Shaping a nanobody against a bacterial plasmid stabilization protein

The starting design is a nanobody that sits against a bacterial plasmid stabilization system protein, mainly by laying its first binding loop, CDR1, across the target's helices and an adjoining strand. Every structure and binding outcome here is computed, not measured.

Target sequence: MKIEYHPAIEDELRQIIKYYKESSAGLGTEFLNEFERQVLKIADNPRRWVAVKGTIRRSLMRRFPYVIYFRLVNDETLRVTVVKHQRRHPKKGVNRR

Starting nanobody: EVQLVESGGGLVQPGGSLTLSCAASRFILNLQKTAWYRQAPGKKRELVAGIDIDGETKYMDSVKGRFTISRDNAKNSVYLQMNSLRAEDTAVYYCARALRLTNDLSDVDHWGQGTLVTVSS

Here is the predicted structure of the unmutated complex.
């Protein structure tokens, strides 16, 4: 499964990593590692996660209160569109493709 | 699994130039420390150039002023521009993702397959 990232994802991750680094020295790295593990898990069986609007699906991260939004571009390609705190930004990125 | 795929190696004359490319798959390259390592026959694999998440670069002394590491967010790729090539630059060059940019190879968490650079007249 090929994984594509919406251009906004890098900046979203940088902001989250910065936030956690200010809380604890290693926490930003732990977030990024967990994000990567979750995306690879999604890529292994993306249909396991419920579609929430049209073709958009979401997956909760286990150790962090963040949600990953994604869609299947086709049977071979997954596109990650949003990573955000589950409660702070309810409309952020809802129209991203 | 995440992937790193190198290209651009080949045969070049002394004083010549090459550009090595490394495409990252399944992770965002700009959020990782990435580097080029090289291994000449019979020698230890050693750090050539690295770039951290903030864009700060690091070079081995023998390549400073001749080699330039860079990356392209849009292509999710890291590059090594190699100028003024010498016979001692002959090696297999490896793209790497690392926890730290050091000569301690246990700090590397993923290697590419390598690309051969031969500098010969």
């Amino acid at each position: 499964m090929k994984i594509e990232y919406h251009p906004a994802i890098e900046d979203e991750l940088r902001q989250i990593i910065k936030y956690y680094k200010e809380s604890s020295a290693g926490l930003g790295t732990e977030f990024l590692n967990e994000f990567e593990r979750q995306v690879l898990k999604i890529a292994d069986n993306p249909r396991r996660w419920v579609a929430v609007k049209g073709t958009i699906r979401r997956s909760l991260m286990r150790r962090f209160p963040y949600v990953i939004y994604f869609r299947l571009v086709n049977d071979e390609t997954l596109r990650v569109t949003v990573v955000k705190h589950q409660r702070r930004h309810p409309k952020k990125g809802v129209n991203r493709r | 699994e995440v992937q790193l795929v190198e290209s651009g190696g080949g045969l070049v004359q002394p004083g010549g130039s090459l550009t090595l490319s490394c495409a990252a798959s399944r992770f965002i390259l700009n959020l990782q420390k990435t580097a080029w390592y090289r291994q000449a026959p019979g020698k230890k694999r050693e750090l050539v150039a690295g770039i951290d998440i903030d864009g700060e670069t690091k070079y081995m002394d023998s390549v400073k002023g001749r080699f330039t590491i860079s990356r392209d967010n849009a292509k999710n790729s890291v590059y090594l521009q190699m100028n003024s090539l010498r016979a001692e630059d002959t090696a297999v060059y490896y793209c790497a993702r690392a926890l730290r940019l050091t000569n301690d190879l246990s700090d590397v968490d993923h290697w590419g397959q390598g690309t051969l650079v031969t500098v010969s007249s």

Numbering runs sequentially along each chain, without an antibody scheme. In the binder's CDR1, Arg26 reaches the target's N-terminal strand, Ile28 and Leu31 supply hydrophobic contacts, and the backbone of Asn30 hydrogen-bonds to target Arg14. From CDR3, binder Arg97 forms a salt bridge with target Glu36. Each step mutates the incumbent, the best nanobody so far.

What happens on changing Arg26 to Tyr? The arginine lies against target Ile3 and Leu40, hydrogen-bonds to the Met1 backbone, and bonds through its own backbone to target Tyr5. Predicted binding is greatly reduced. No reliable pose emerges, perhaps because a rigid ring cannot follow the arginine's path.

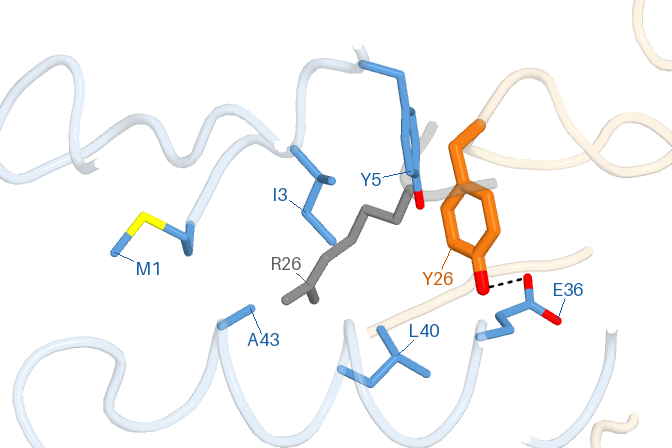
Arg26 to Tyr, with the old side chain gray, the new one orange, and target residues including Met1, Ile3, Tyr5 and Leu40 blue. In every panel, a dashed line is a polar contact in that particular model; the description keeps to bonds found in a majority of the models.

What about Asn30 to Ser, where only the backbone bonds to target Arg14? Predicted binding is improved, and this variant becomes the incumbent. Serine keeps that bond and adds one to target Glu10, whose carboxylate probably suits the short hydroxyl side chain.

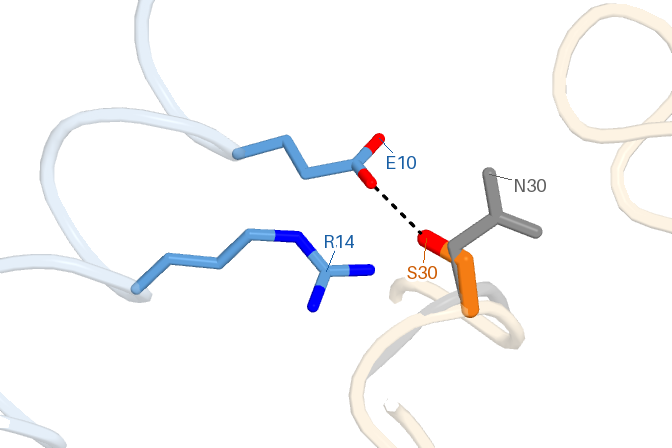
Asn30 to Ser, beside target Glu10 and Arg14.

How does Ile53 to Ser fare in CDR2? The isoleucine also bonds to target Arg14 through its backbone. The step improves predicted binding, so Ser53 joins Ser30 in the incumbent. The same bond remains, leaving the gain unexplained by contacts, though a small polar residue may sit more comfortably beside the charged arginine.

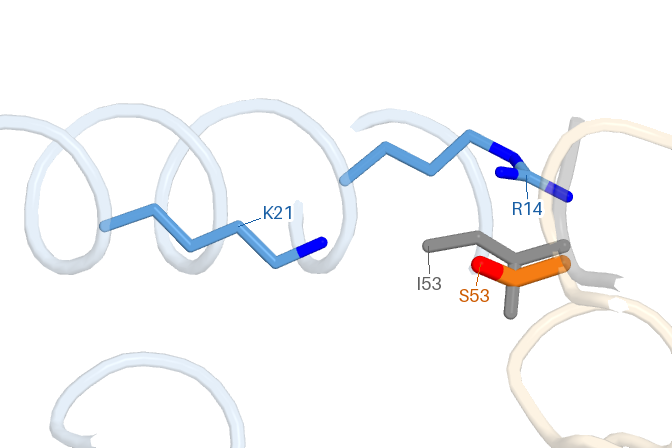
Ile53 to Ser, with target Arg14 and Lys21.

What does Ser30 to Pro do, given the serine's hydrogen bonds to target Glu10 and Arg14? It sharply reduces predicted binding, and the binder cannot be placed with confidence. Proline lacks a hydroxyl and constrains the backbone, either of which could upset the loop.

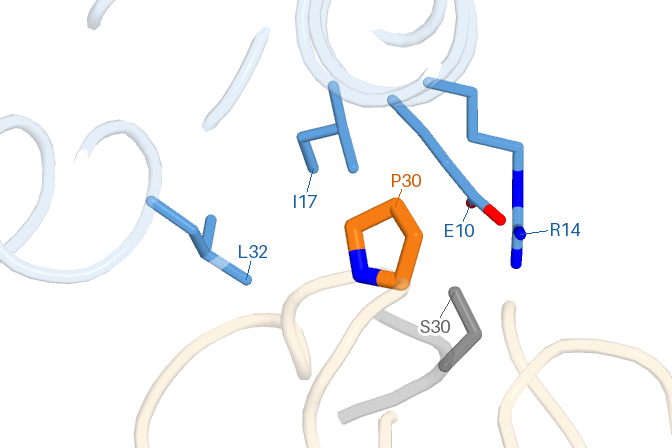
Ser30 to Pro, overlaid on the incumbent's pose near target Glu10, Arg14, Ile17 and Leu32.

What if Ser30 to Ile comes with Gln32 to Tyr? The serine bonds to target Glu10 and Arg14, while the glutamine only grazes target Leu32. Predicted binding is greatly reduced. Ile30 now meets target Leu32, Phe35 and Glu36, and Tyr32 rests against target Glu10 and hydrogen-bonds to it. This exchange of partners suggests a differently seated loop.

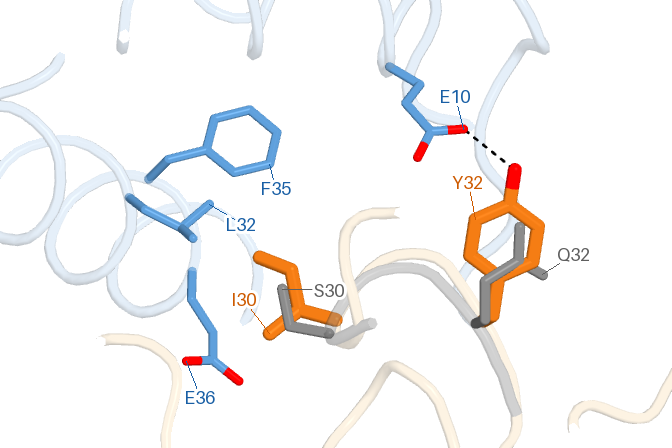
Ser30 to Ile and Gln32 to Tyr, with the incumbent overlaid on the new pose near target Glu10, Leu32, Phe35 and Glu36.

And Gln32 to Tyr together with Ala98 to Ser? The glutamine brushes target Leu32, and the alanine has no lasting target contact. Predicted binding is improved, and both mutations enter the incumbent. Tyr32 lies against target Leu32 and hydrogen-bonds to Glu36, while binder Ile28 picks up a contact with target Ile9 also seen at the start. Ser98 stays off the target. A ring with a polar tip plausibly suits this mixed patch, but neither mutation is tested alone.

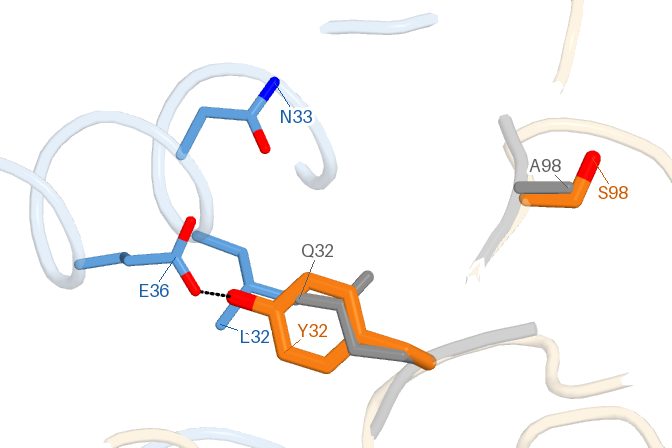
Gln32 to Tyr and Ala98 to Ser, with target Leu32, Asn33 and Glu36.

How do Ile28 to Met and Tyr32 to Asn work together? The isoleucine nestles against target Tyr5, Ile9 and Glu10, and the tyrosine engages target Leu32 and Glu36. The pair strongly reduces predicted binding. Asn32 still bonds to target Glu36 but misses Leu32, Met28 misses target Ile9, and binder Leu31 leaves target Glu10. Looser packing is the likely cost.

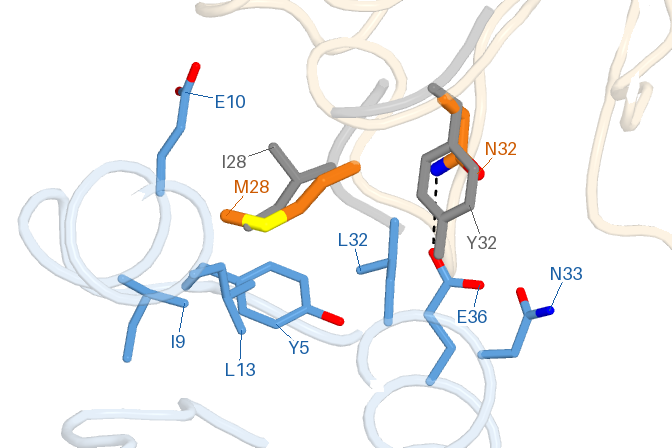
Ile28 to Met and Tyr32 to Asn, among target Tyr5, Ile9, Glu10, Leu32 and Glu36.

What comes of Ile28 to Tyr, at the spot touching target Tyr5, Ile9 and Glu10? Predicted binding is greatly reduced, with no dependable pose. The ring may be too large for the space that isoleucine fills.

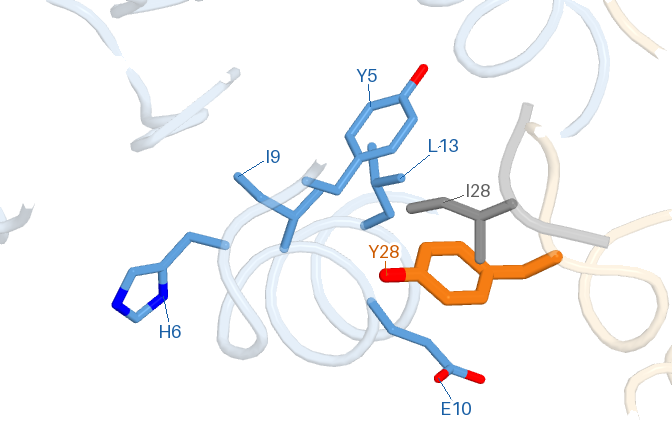
Ile28 to Tyr, near target Tyr5, His6, Ile9, Glu10 and Leu13.

What about Arg26 to Gly along with Ser53 to Ile? The arginine touches target Met1, Ile3, Tyr5 and Leu40, and the serine's backbone bonds to target Arg14. Together they sharply reduce predicted binding. Gly26 keeps only the backbone bond to target Tyr5, and Ile53 scarcely reaches target Arg14, although binder Ser30 gains a bond there. Both mutations may contribute, since one removes a side chain and the other undoes an earlier gain.

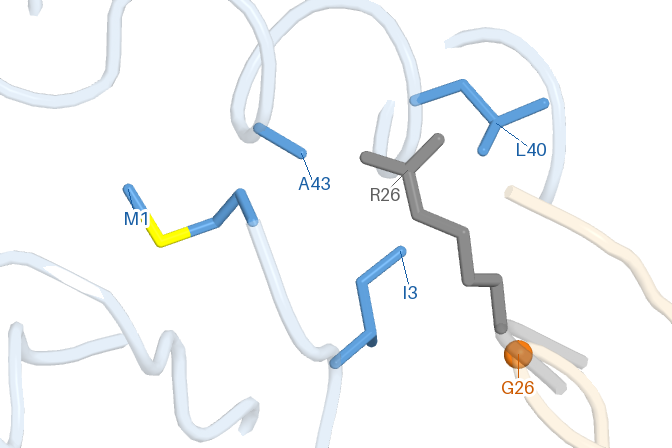
Arg26 to Gly, with target Met1, Ile3, Leu40 and Ala43.

How does the design respond to Arg97 to Ser, at the salt bridge with target Glu36? Predicted binding is greatly reduced. Ser97 finds no stable partner, and binder Leu31 slips off target Glu10. Binder Tyr32 and Leu99 gain packing against target Glu36 and Thr29 respectively, but this apparently cannot replace the charge pair.

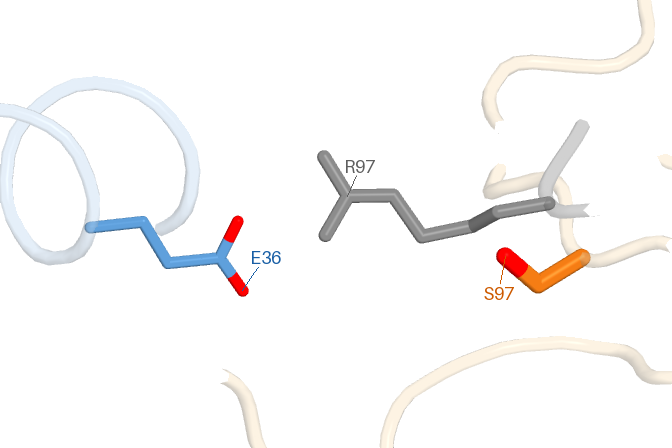
Arg97 to Ser, opposite target Glu36.

What does Ile28 to Val change, where the isoleucine meets target Tyr5, Ile9 and Glu10? Predicted binding is reduced. Valine keeps Tyr5 and Glu10 but loses Ile9, and binder Leu31 again parts from target Glu10. One carbon shorter, valine probably underfills the site.

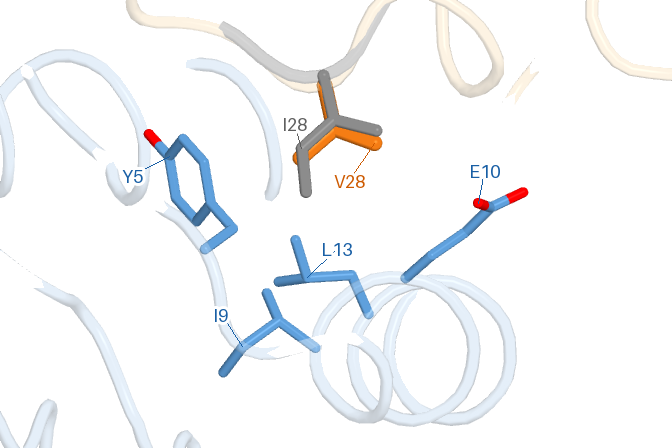
Ile28 to Val, with target Tyr5, Ile9, Glu10 and Leu13.

What follows from Ser30 to Tyr, at the hydrogen bonds to target Glu10 and Arg14? The mutation greatly reduces predicted binding and leaves the pose uncertain. Tyrosine has a hydroxyl too, but probably holds it too far out to do the same job.

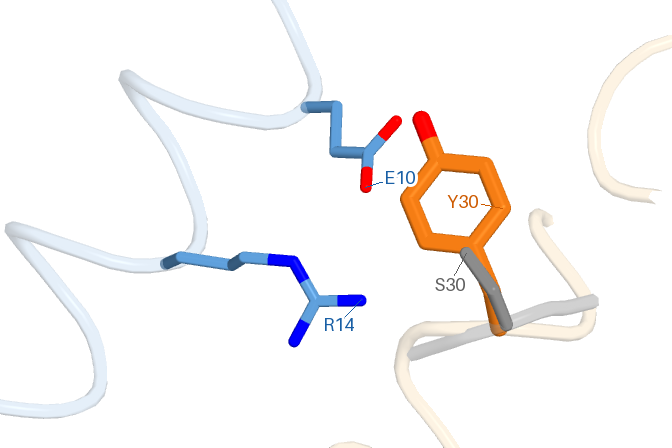
Ser30 to Tyr, beside target Glu10 and Arg14.

What if Ser53 to Asp accompanies Arg97 to Lys? The serine's backbone bonds to target Arg14, and the binder's arginine pairs with target Glu36. Predicted binding is reduced. Both interactions survive, but binder Asp109 now lies near target Glu36, and binder Ile28 loses target Ile9. Charge repulsion and looser packing could explain the drop, which cannot be assigned to either mutation.

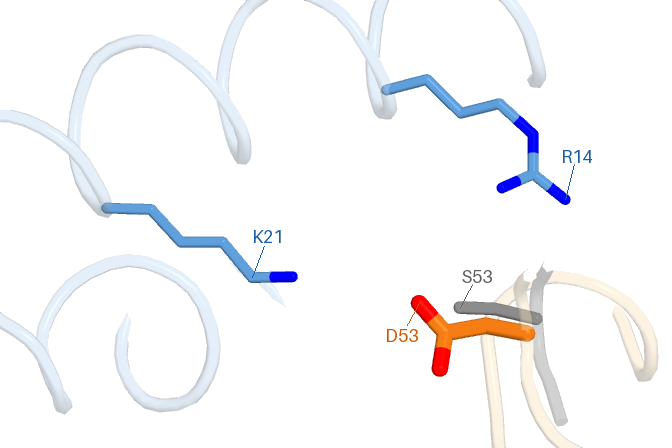
Ser53 to Asp, near target Arg14 and Lys21.

How about Arg26 to Asn with Ser53 to Gly? The arginine spans target Met1, Ile3, Tyr5 and Leu40, while the serine bonds to target Arg14. Predicted binding is essentially unchanged, and the incumbent stays. Asn26 touches target Ile3 and hydrogen-bonds to its backbone, and Gly53 keeps the backbone bond to target Arg14. A different polar grip on the strand seems sufficient, at least in this pairing.

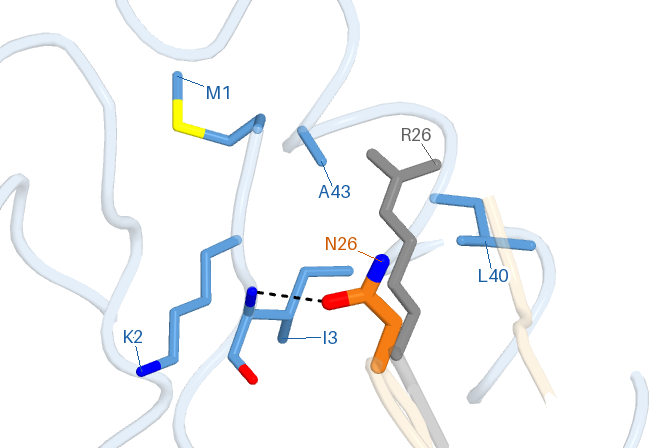
Arg26 to Asn, with target Met1, Lys2, Ile3, Leu40 and Ala43.

What is the effect of Ser30 to Glu, where serine links target Glu10 and Arg14? Predicted binding is strongly reduced. Glu30 forms a salt bridge with target Arg14 but also presses against the like-charged Glu10. Binder Ile28 loses target Ile9 and Glu10, and binder Leu31 loses Glu10 too. Repulsion and crowding probably outweigh the new bridge.

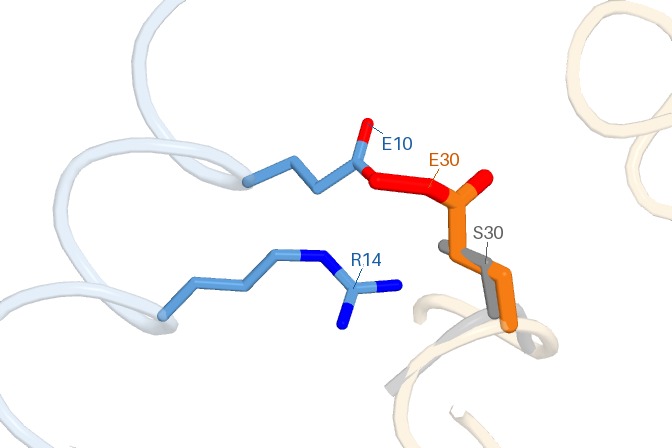
Ser30 to Glu, with target Glu10 and Arg14.

What happens when Arg26 to Tyr and Ser30 to Tyr are combined? The arginine contacts target Met1, Ile3, Tyr5 and Leu40, and the serine target Glu10 and Arg14. Predicted binding is greatly reduced, and the pose shifts. Tyr26 only skims target Glu10 and Arg14, while Tyr30 lands on target Leu32, Phe35 and Glu36. Binder Ile28 and Leu31 also lose some packing, suggesting that the original seating cannot accommodate these rings.

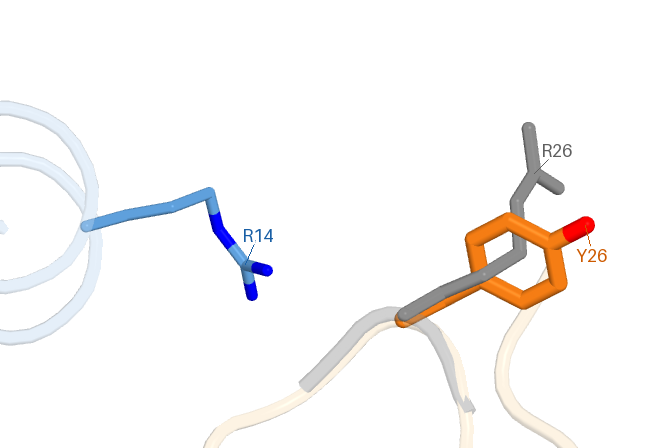
Arg26 to Tyr, with the incumbent overlaid on the new pose near target Arg14.

And Ile28 to Glu with Ser30 to Val? The isoleucine rests on target Tyr5, Ile9 and Glu10, and the serine bonds to target Glu10 and Arg14. This step sharply reduces predicted binding and yields no trustworthy pose. An acid near target Glu10 and the missing hydroxyl are both plausible causes.

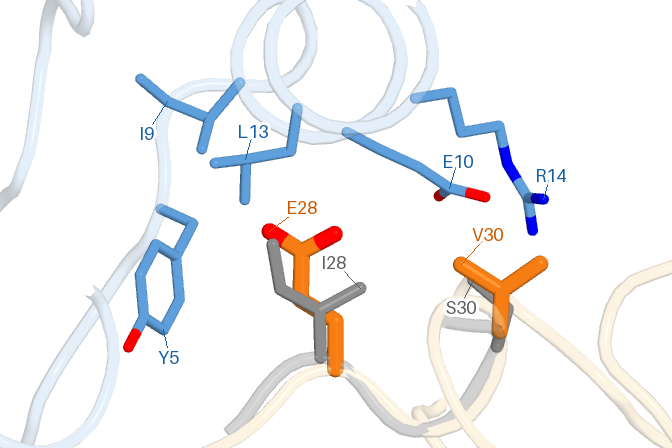
Ile28 to Glu and Ser30 to Val, overlaid on the incumbent's pose near target Tyr5, Ile9, Glu10 and Arg14.

How does Ser30 to Trp fare, replacing the partner of target Glu10 and Arg14? Predicted binding is greatly reduced, and the binder's placement is unresolved. The indole is probably too bulky for this polar spot.

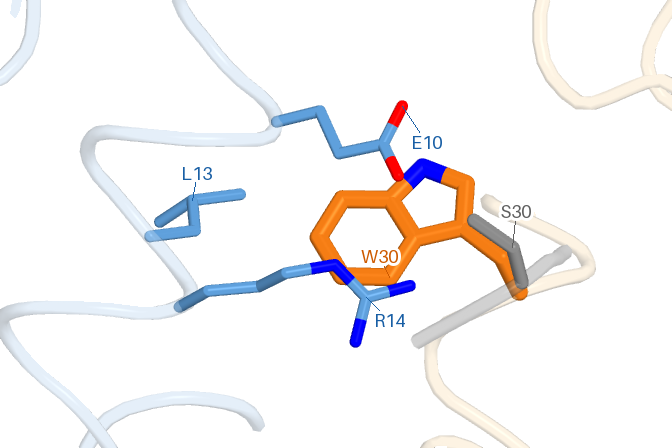
Ser30 to Trp, near target Glu10, Leu13 and Arg14.

The best design of the series carries Asn30 to Ser, Gln32 to Tyr, Ile53 to Ser and Ala98 to Ser. Its predicted binding is greatly improved over the start, and its interface is modelled with confidence.

Its sequence: EVQLVESGGGLVQPGGSLTLSCAASRFILSLYKTAWYRQAPGKKRELVAGIDSDGETKYMDSVKGRFTISRDNAKNSVYLQMNSLRAEDTAVYYCARSLRLTNDLSDVDHWGQGTLVTVSS

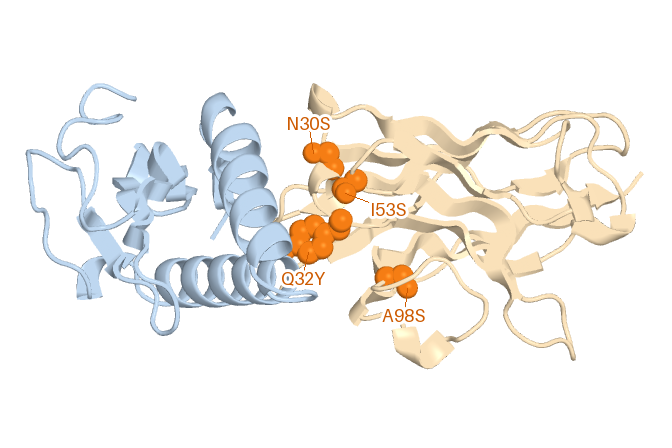
The final complex, with the target pale blue, the binder pale orange and side chains that differ from the start as orange spheres.

The predictions favor a binder whose CDR1 fits this target closely. Isoleucine is the best residue tried at position 28, reaching target Tyr5, Ile9 and Glu10. Binder Leu31, never varied, covers target Glu10, Leu13, Arg14 and Leu32. Between them, position 30 favors a small hydrogen-bonding serine. Position 26 appears to need a polar side chain that can bond to the target's N-terminal backbone, either arginine or, alongside Gly53, asparagine.

Around that core, the predictions favor binder Arg97 opposite target Glu36, a small residue such as serine at 53, and Tyr32, supported only together with Ser98, against target Leu32 and Glu36. They argue against tyrosine at 26 or 28, shortening Ile28, removing the charge at 97, and placing proline, glutamate or anything bulky at 30.